User: The target is prefoldin subunit 6 from Pentapetalae: MISASFKRNELVLKELDLLREDANVYKLIGPVLVKQDLAEANANVRKRIEYISAELKRLDATVQDLEEKQNSKRDTILKLQQRIQSVQAGKGKA

The starting binder is a nanobody: QVQLVESGGGLVQAGGSLRLSCAASGSISYILSNGWYRQAPGKQRELVATITSGGGEDYADSVKGRFTISRDNAKNTVYLQMNSLKPEDTAVYYCRHIFRLDDYVFEYWGQGTQVTVSS

Predicted complex (target, then binder):
Amino acid sequence: MISASFKRNELVLKELDLLREDANVYKLIGPVLVKQDLAEANANVRKRIEYISAELKRLDATVQDLEEKQNSKRDTILKLQQRIQSVQAGKGKA
Amino acid sequence: QVQLVESGGGLVQAGGSLRLSCAASGSISYILSNGWYRQAPGKQRELVATITSGGGEDYADSVKGRFTISRDNAKNTVYLQMNSLKPEDTAVYYCRHIFRLDDYVFEYWGQGTQVTVSS
Repeated sequence: MISASFKRNELVLKELDLLREDANVYKLIGPVLVKQDLAEANANVRKRIEYISAELKRLDATVQDLEEKQNSKRDTILKLQQRIQSVQAGKGKA
Repeated sequence: QVQLVESGGGLVQAGGSLRLSCAASGSISYILSNGWYRQAPGKQRELVATITSGGGEDYADSVKGRFTISRDNAKNTVYLQMNSLKPEDTAVYYCRHIFRLDDYVFEYWGQGTQVTVSS
């Protein structure tokens, strides 16, 4: 969802950069189309892209942290399983 | 960049037919609607026909039953089939593409093609 929003805004910026002076651009605000100044539309879309990029960076960091925690839990489980097997094997001999 | 190129205009006798084409060059992501407008000398540009992305068609009263708008999405081309032409249909015909990217809507116009209907 957020990656798709980033890509859509990049397409908007690309189209705005390619507009001829005689083309028209509007912004959909609720049910209403509001004609836009090209420079203001460009700035608005660039600001939205910056916000989305920051959110993507934050989400990437969260995913990496969760992966590290998951790997750590796997290692702990494996060590506990080995310890349980050793205790059970020793008890059976004893 | 989107560029619209109209073709198919010309001189035709009253009662005749013409088919206008409007080909869009460039990358088009999502089309909201296409339309044909016309402007006779000394008059304001007026709506002739529109077709939406969902296929809904709308026509000016003066052309209903005579003109048909259609679209070929694979070719990014919109057509206007004009039958039973009358001298009052004489005008420059312009195509219009409206497409949407996110919350922005872009409007493009063609250069126009002359249609002249002789009596």

Where do they meet?

Reply: The binder's CDR3 pairs with a target strand through backbone hydrogen bonds to Asn24, Tyr26 and Leu28. It also covers the target's helical residues Val12, Glu15, Leu16 and Val45, and forms salt bridges with target Arg8 and Arg48. Numbering is sequential along each chain, without an antibody scheme. All structures and binding changes here are computed predictions, not measurements.

User: The first step combines F99L, D103E, Y104L and E107K. Binder Phe99 touches target Glu15, Asp103 pairs with target Arg48, Tyr104 sits between helices and strand, and Glu107 hydrogen-bonds to target Asn24 and Tyr26. Should I expect these substitutions to boost binding?

Reply: No, expect a large decline. No reliable pose emerges, so the responsible substitution is unclear. The starting design remains the baseline.

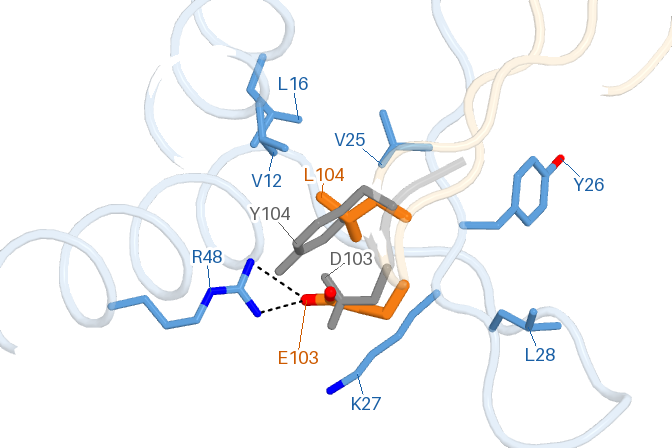
Y104L and D103E near target Val12, Lys27 and Arg48, with old side chains gray, new ones orange and target residues blue. These views use one predicted model apiece and draw its polar contacts as dashes; the discussion ignores those that don't recur across predictions.

User: Binder Asp102 forms salt bridges with target Arg8 and Arg48. Is predicted binding worse or better with D102E?

Reply: Better, and D102E joins the baseline. Glu102 gives up the Arg48 bridge but keeps the other and rests against target Arg8 and Val12. Its extra methylene probably improves packing on the helix.

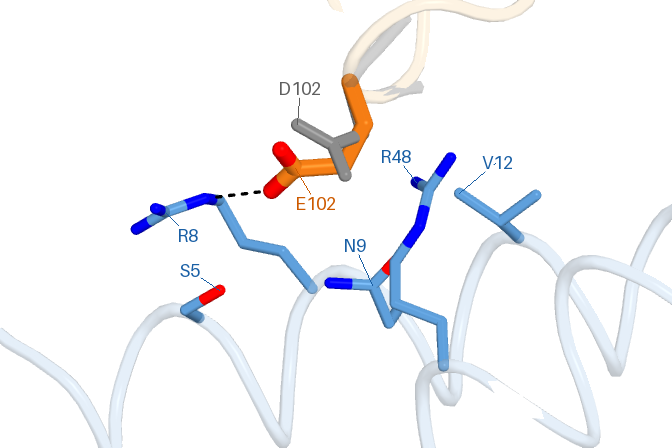
D102E near target Arg8, Val12 and Arg48.

User: Binder Leu32, in CDR1, has no consistent target contact. Is the L32R variant predicted to bind less well than the baseline?

Reply: No, it is predicted to bind better, and L32R is kept. Arg32 has no consistent partner either, so the contacts leave the gain unexplained.

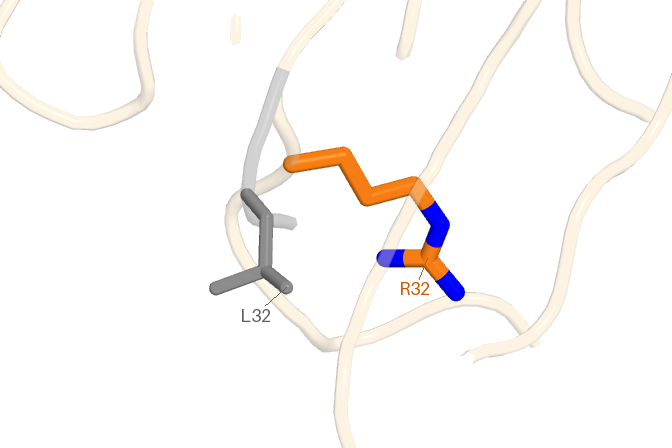
L32R, with the old binder overlaid on the new pose and no target residue close enough to draw.

User: Binder Leu101 lies against target Leu11, Val12 and Glu15. Claim: the L101T variant and the baseline are predicted to bind about equally. True or false?

Reply: False; predicted binding is far worse. Thr101 reaches only Val12, which binder Glu102 stops touching, and the binder's N-terminal contacts shift. Threonine is probably too short to cover this stretch of helix.

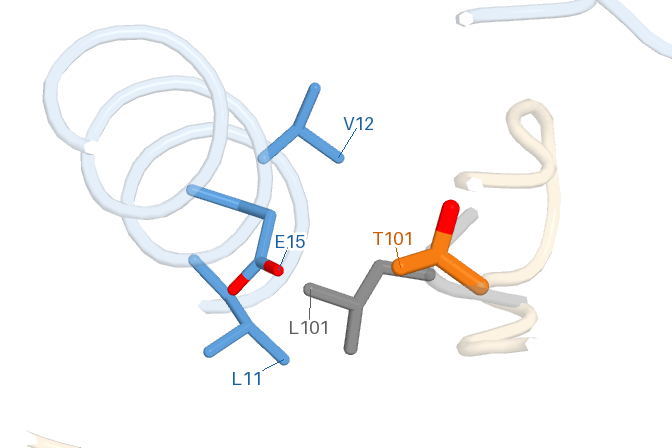
L101T beside target Leu11, Val12 and Glu15.

User: Next are Y30F and Y104R. Binder Tyr30 grazes target Leu11, while Tyr104 nestles among target Val12, Val25, Lys27 and Val45. Should this be considered a predicted gain-of-binding variant?

Reply: No, it loses much of its modelled binding and has no dependable pose. A positive charge among valines and beside a lysine is plausibly costly, though Y30F may contribute.

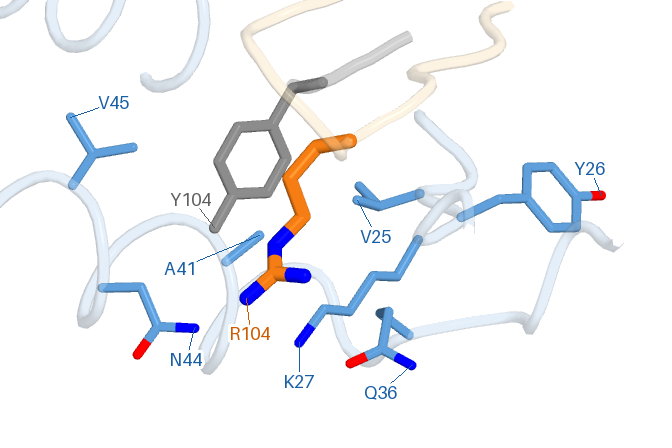
Y104R near target Val25, Lys27 and Val45.

User: Now R100K, Y104H, F106L and Y108T. Binder Arg100 brushes target Leu28, Tyr104 occupies the valine patch, Phe106 covers target Glu15, Leu16, Leu19 and Val25, and Tyr108 hydrogen-bonds to that glutamate. Is this a predicted gain-of-affinity combination?

Reply: No, it sharply reduces predicted affinity. The binder cannot be placed reliably; changing three aromatic residues together may remove too much packing surface.

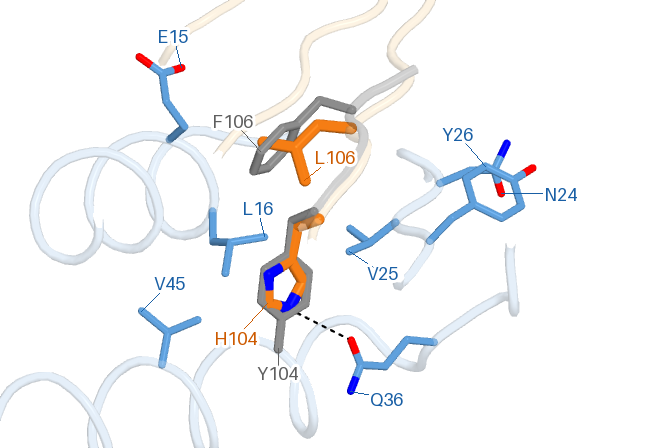
Y104H and F106L near target Leu16, Val25 and Val45.

User: Binder Asp103 bonds to target Arg48 and the Leu28 backbone, while Tyr108 meets target Glu15 and Leu19. Should I expect D103E with Y108F to boost binding?

Reply: No, expect a decline. Glu103 keeps both bonds and adds contact with target Lys27, while Phe108 retains Leu19 but loses the Glu15 hydrogen bond. The missing hydroxyl is a plausible cause, although neither substitution is isolated.

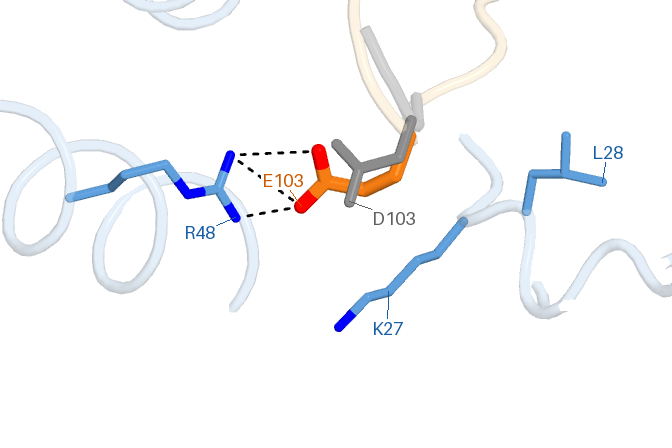
D103E beside target Lys27, Leu28 and Arg48.

User: In CDR3, Ile98 has no regular target partner and Arg100 only skims target Leu28. Is predicted binding worse or better with I98L and R100Q?

Reply: Better, so both enter the baseline. Contacts at these positions stay as they are, but binder Arg32 now meets target Leu28, and binder Glu107 loses its hydrogen bond to target Tyr26. The benefit may be indirect, through how the loops settle.

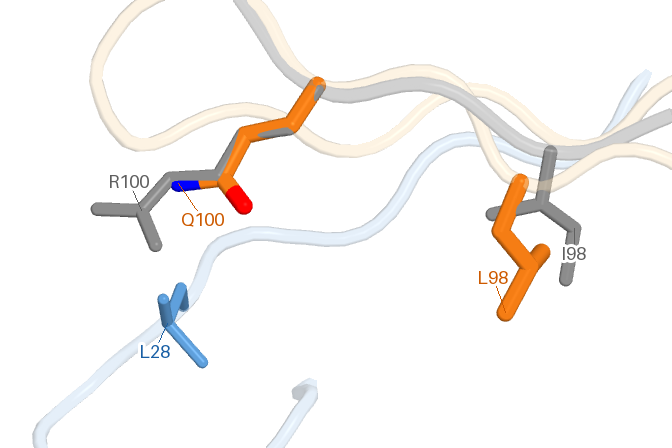
R100Q and I98L with target Leu28.

User: This step combines D103Y, Y104Q, V105L and E107S. Binder Asp103, Val105 and Glu107 pair with the target strand, and Tyr104 covers target Val12, Lys27, Ala41 and Val45. Is the variant predicted to bind less well than the baseline?

Reply: Yes, far less well in the prediction, with no trustworthy pose. Removing the aromatic ring at 104 along with the salt-bridging charge at 103 could explain it.

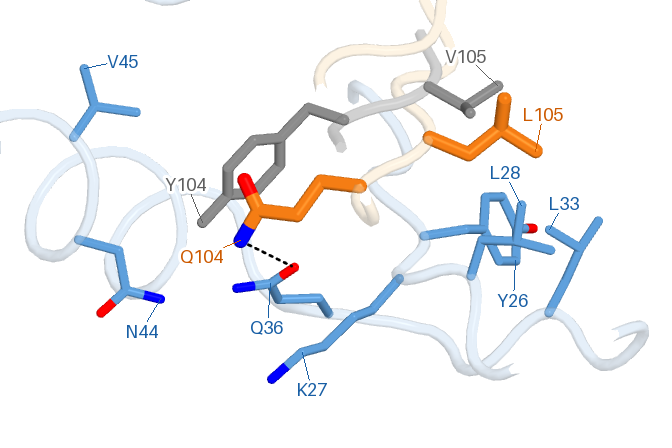
Y104Q and V105L near target Tyr26, Leu33 and Val45.

User: Consider Y30L, D103G, V105L and Y108H. Binder Tyr30 grazes target Leu11, while Asp103, Val105 and Tyr108 engage target Arg48, Leu33 and Glu15, respectively. Claim: variant and baseline have about equal predicted binding. True or false?

Reply: False; the variant is expected to bind far worse. Gly103 loses the salt bridge and the backbone bond to target Leu28, His108 hardly reaches Glu15, and Leu30 has no stable contact. Leu105 keeps its strand pairing, so the losses at 103 and 108 seem likelier causes.

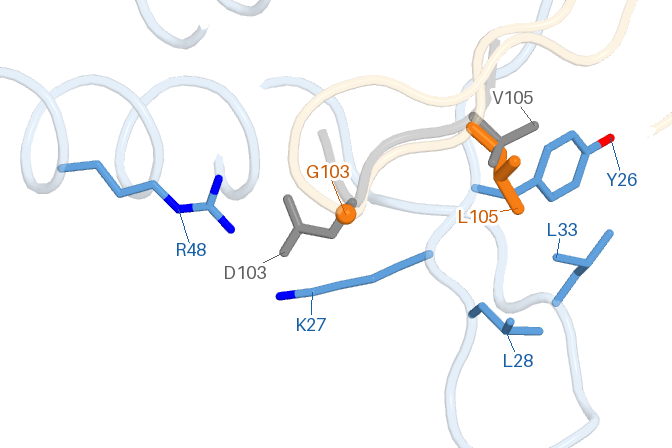
V105L and D103G near target Tyr26, Leu28, Leu33 and Arg48.

User: Next come G56R, E57L, F99I and L101R. Gly56 and Glu57 in CDR2 lack stable target contacts; binder Phe99 and Leu101 both touch target Glu15. Should this be considered a predicted gain-of-binding variant?

Reply: Yes, it gains predicted binding, and all four are kept. Arg101 trades packing against target Leu11 and Val12 for a salt bridge with Glu15, while the other three make no lasting contact. The charge pair may drive the gain, but its share is not isolated.

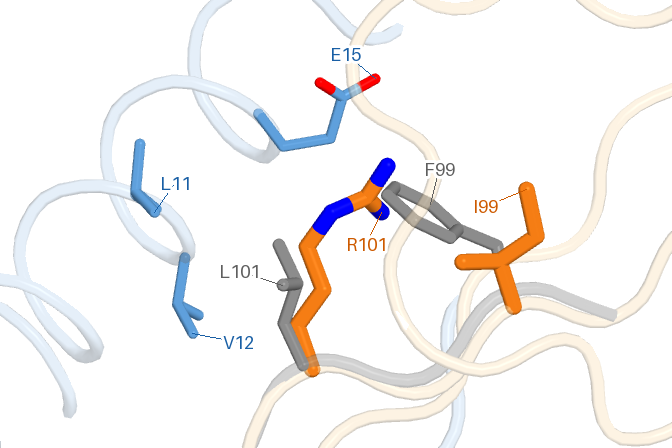
L101R and F99I near target Leu11, Val12 and Glu15.

User: Binder Val105 touches target Leu33, and Glu107 holds target Asn24 through backbone and side chain. Is V105W with E107A a predicted gain-of-affinity pair?

Reply: No, it greatly reduces computed affinity. Both backbone bonds survive and Trp105 still touches Leu33, but Ala107 loses the other Asn24 contacts, and binder Arg32 leaves target Leu28. Tryptophan's bulk, alanine's short reach or both may be responsible.

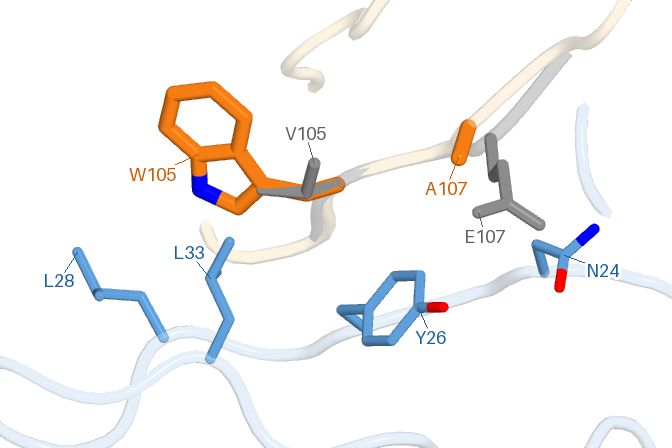
V105W and E107A near target Asn24, Tyr26 and Leu33.

User: Binder Asp103 still bonds to target Arg48 and Leu28. Should I expect D103Y alone to boost binding?

Reply: No, expect a decline. Tyr103 preserves the backbone bond to Leu28 but cannot form the salt bridge, suggesting that the negative charge matters here.

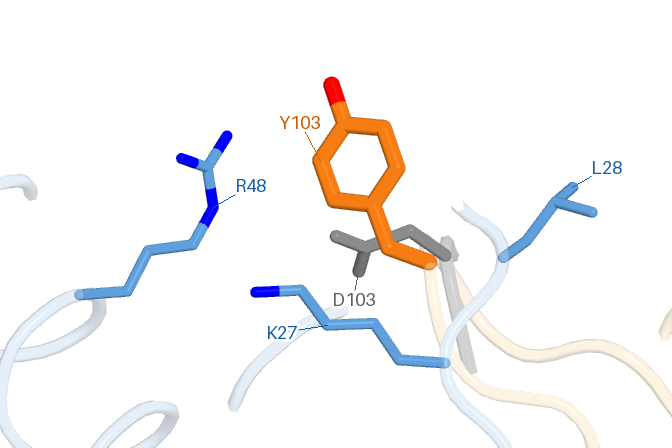
D103Y beside target Lys27, Leu28 and Arg48.

User: Binder Arg32 touches target Leu28, which Gln100 grazes; Tyr104 covers the valine patch, and Tyr108 bonds to target Glu15. Is predicted binding worse or better with R32L, Q100Y, Y104M and Y108L?

Reply: Much worse, and the pose is too uncertain to read. Losing both interface tyrosines is a likely reason, and undoing L32R may add to it.

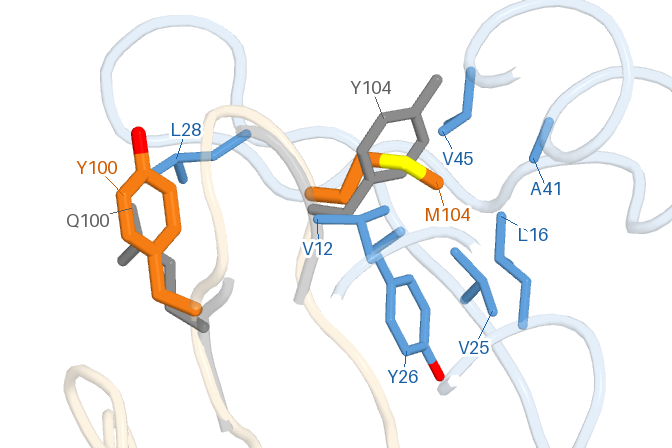
Y104M and Q100Y near target Val12, Val25, Leu28 and Val45.

User: Asn34 in CDR1 makes no persistent target contact. Is the N34S variant predicted to bind less well than the baseline?

Reply: No, it is expected to bind about as well. Ser34 also lacks a target partner, which may explain the tolerance. The baseline keeps Asn34.

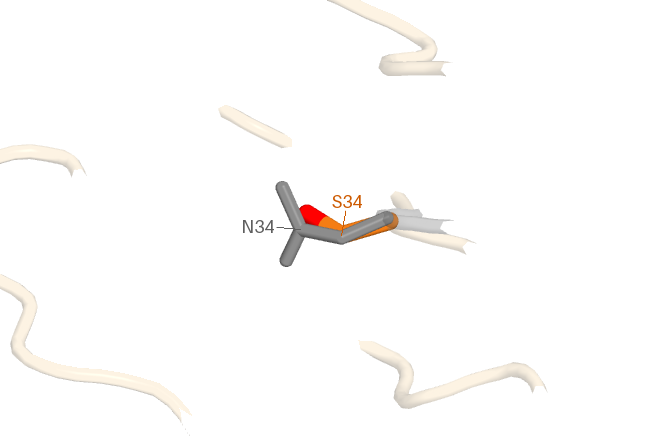
N34S, with no target residue near enough to show.

User: Binder Tyr108 leans on target Glu15 and hydrogen-bonds to it. Claim: the Y108W variant and the baseline are predicted to bind about equally. True or false?

Reply: False; modelled binding is worse. Trp108 keeps both interactions and adds target Leu19, so the contacts do not account for the decline.

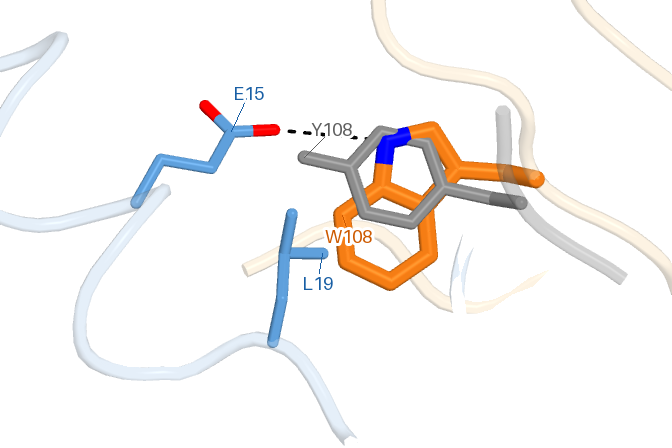
Y108W beside target Glu15 and Leu19.

User: Ser27 in CDR1 brushes target Glu15, and binder Tyr104 contacts target Val12, Val25, Lys27, Ala41 and Val45. Should S27G with Y104N be considered a predicted gain-of-binding variant?

Reply: No, it loses predicted binding. Asn104 retains only Val12 and adds a hydrogen bond to target Gln36, while Gly27 has no regular contact. The new bond probably cannot repay the lost packing, though S27G may also matter.

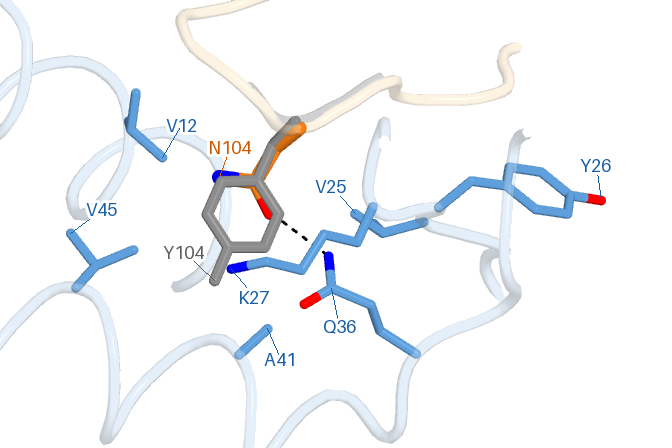
Y104N near target Val12, Val25, Gln36 and Val45.

User: Binder Glu102 lies against target Arg8 and Val12, forming a salt bridge with the arginine. Is E102L a predicted gain-of-affinity substitution?

Reply: No, predicted affinity is about unchanged, so Glu102 stays. Leu102 loses the bridge but touches target Arg8, Asn9 and Val12. Packing can apparently stand in for charge here.

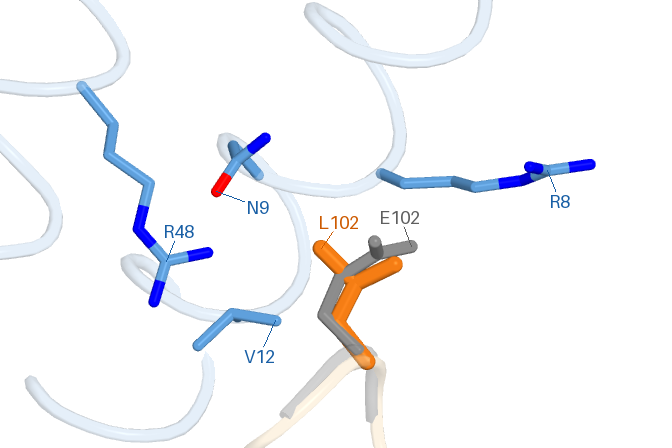
E102L near target Arg8, Asn9 and Val12.

User: Which design is best overall?

Reply: The one carrying L32R, G56R, E57L, I98L, F99I, R100Q, L101R and D102E. It is predicted to bind far better than the start, with a confidently modelled interface.

Its sequence is: QVQLVESGGGLVQAGGSLRLSCAASGSISYIRSNGWYRQAPGKQRELVATITSGGRLDYADSVKGRFTISRDNAKNTVYLQMNSLKPEDTAVYYCRHLIQREDYVFEYWGQGTQVTVSS

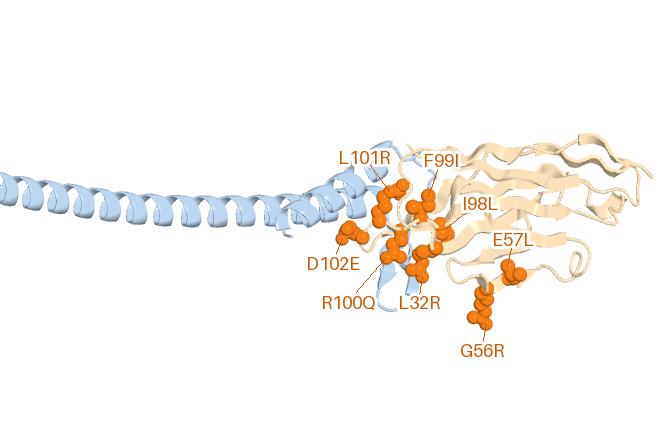
The whole final complex, with the target pale blue, the binder pale orange and side chains that differ from the start as orange spheres.

User: What does this target want from a binder?

Reply: The predictions favor a CDR3 whose positions 103, 105 and 107 pair with the target strand, with Tyr104 and Phe106 covering the nonpolar surface between strand and helices. Every variant replacing Tyr104 fares worse, although each carries other substitutions too.

Around that core, they favor binder Asp103 opposite target Arg48, and Tyr108 plus a long side chain at 101, arginine in the best design, against target Glu15. Binder position 102 accepts glutamate or leucine, both of which reach target Val12. At 32, arginine is preferred to leucine.

They argue against threonine at 101, removing the charge at 103, tryptophan at 108, and combining a bulky 105 with a trimmed 107. All the predicted gains leave binder residues 103 to 108 intact and change the positions around them.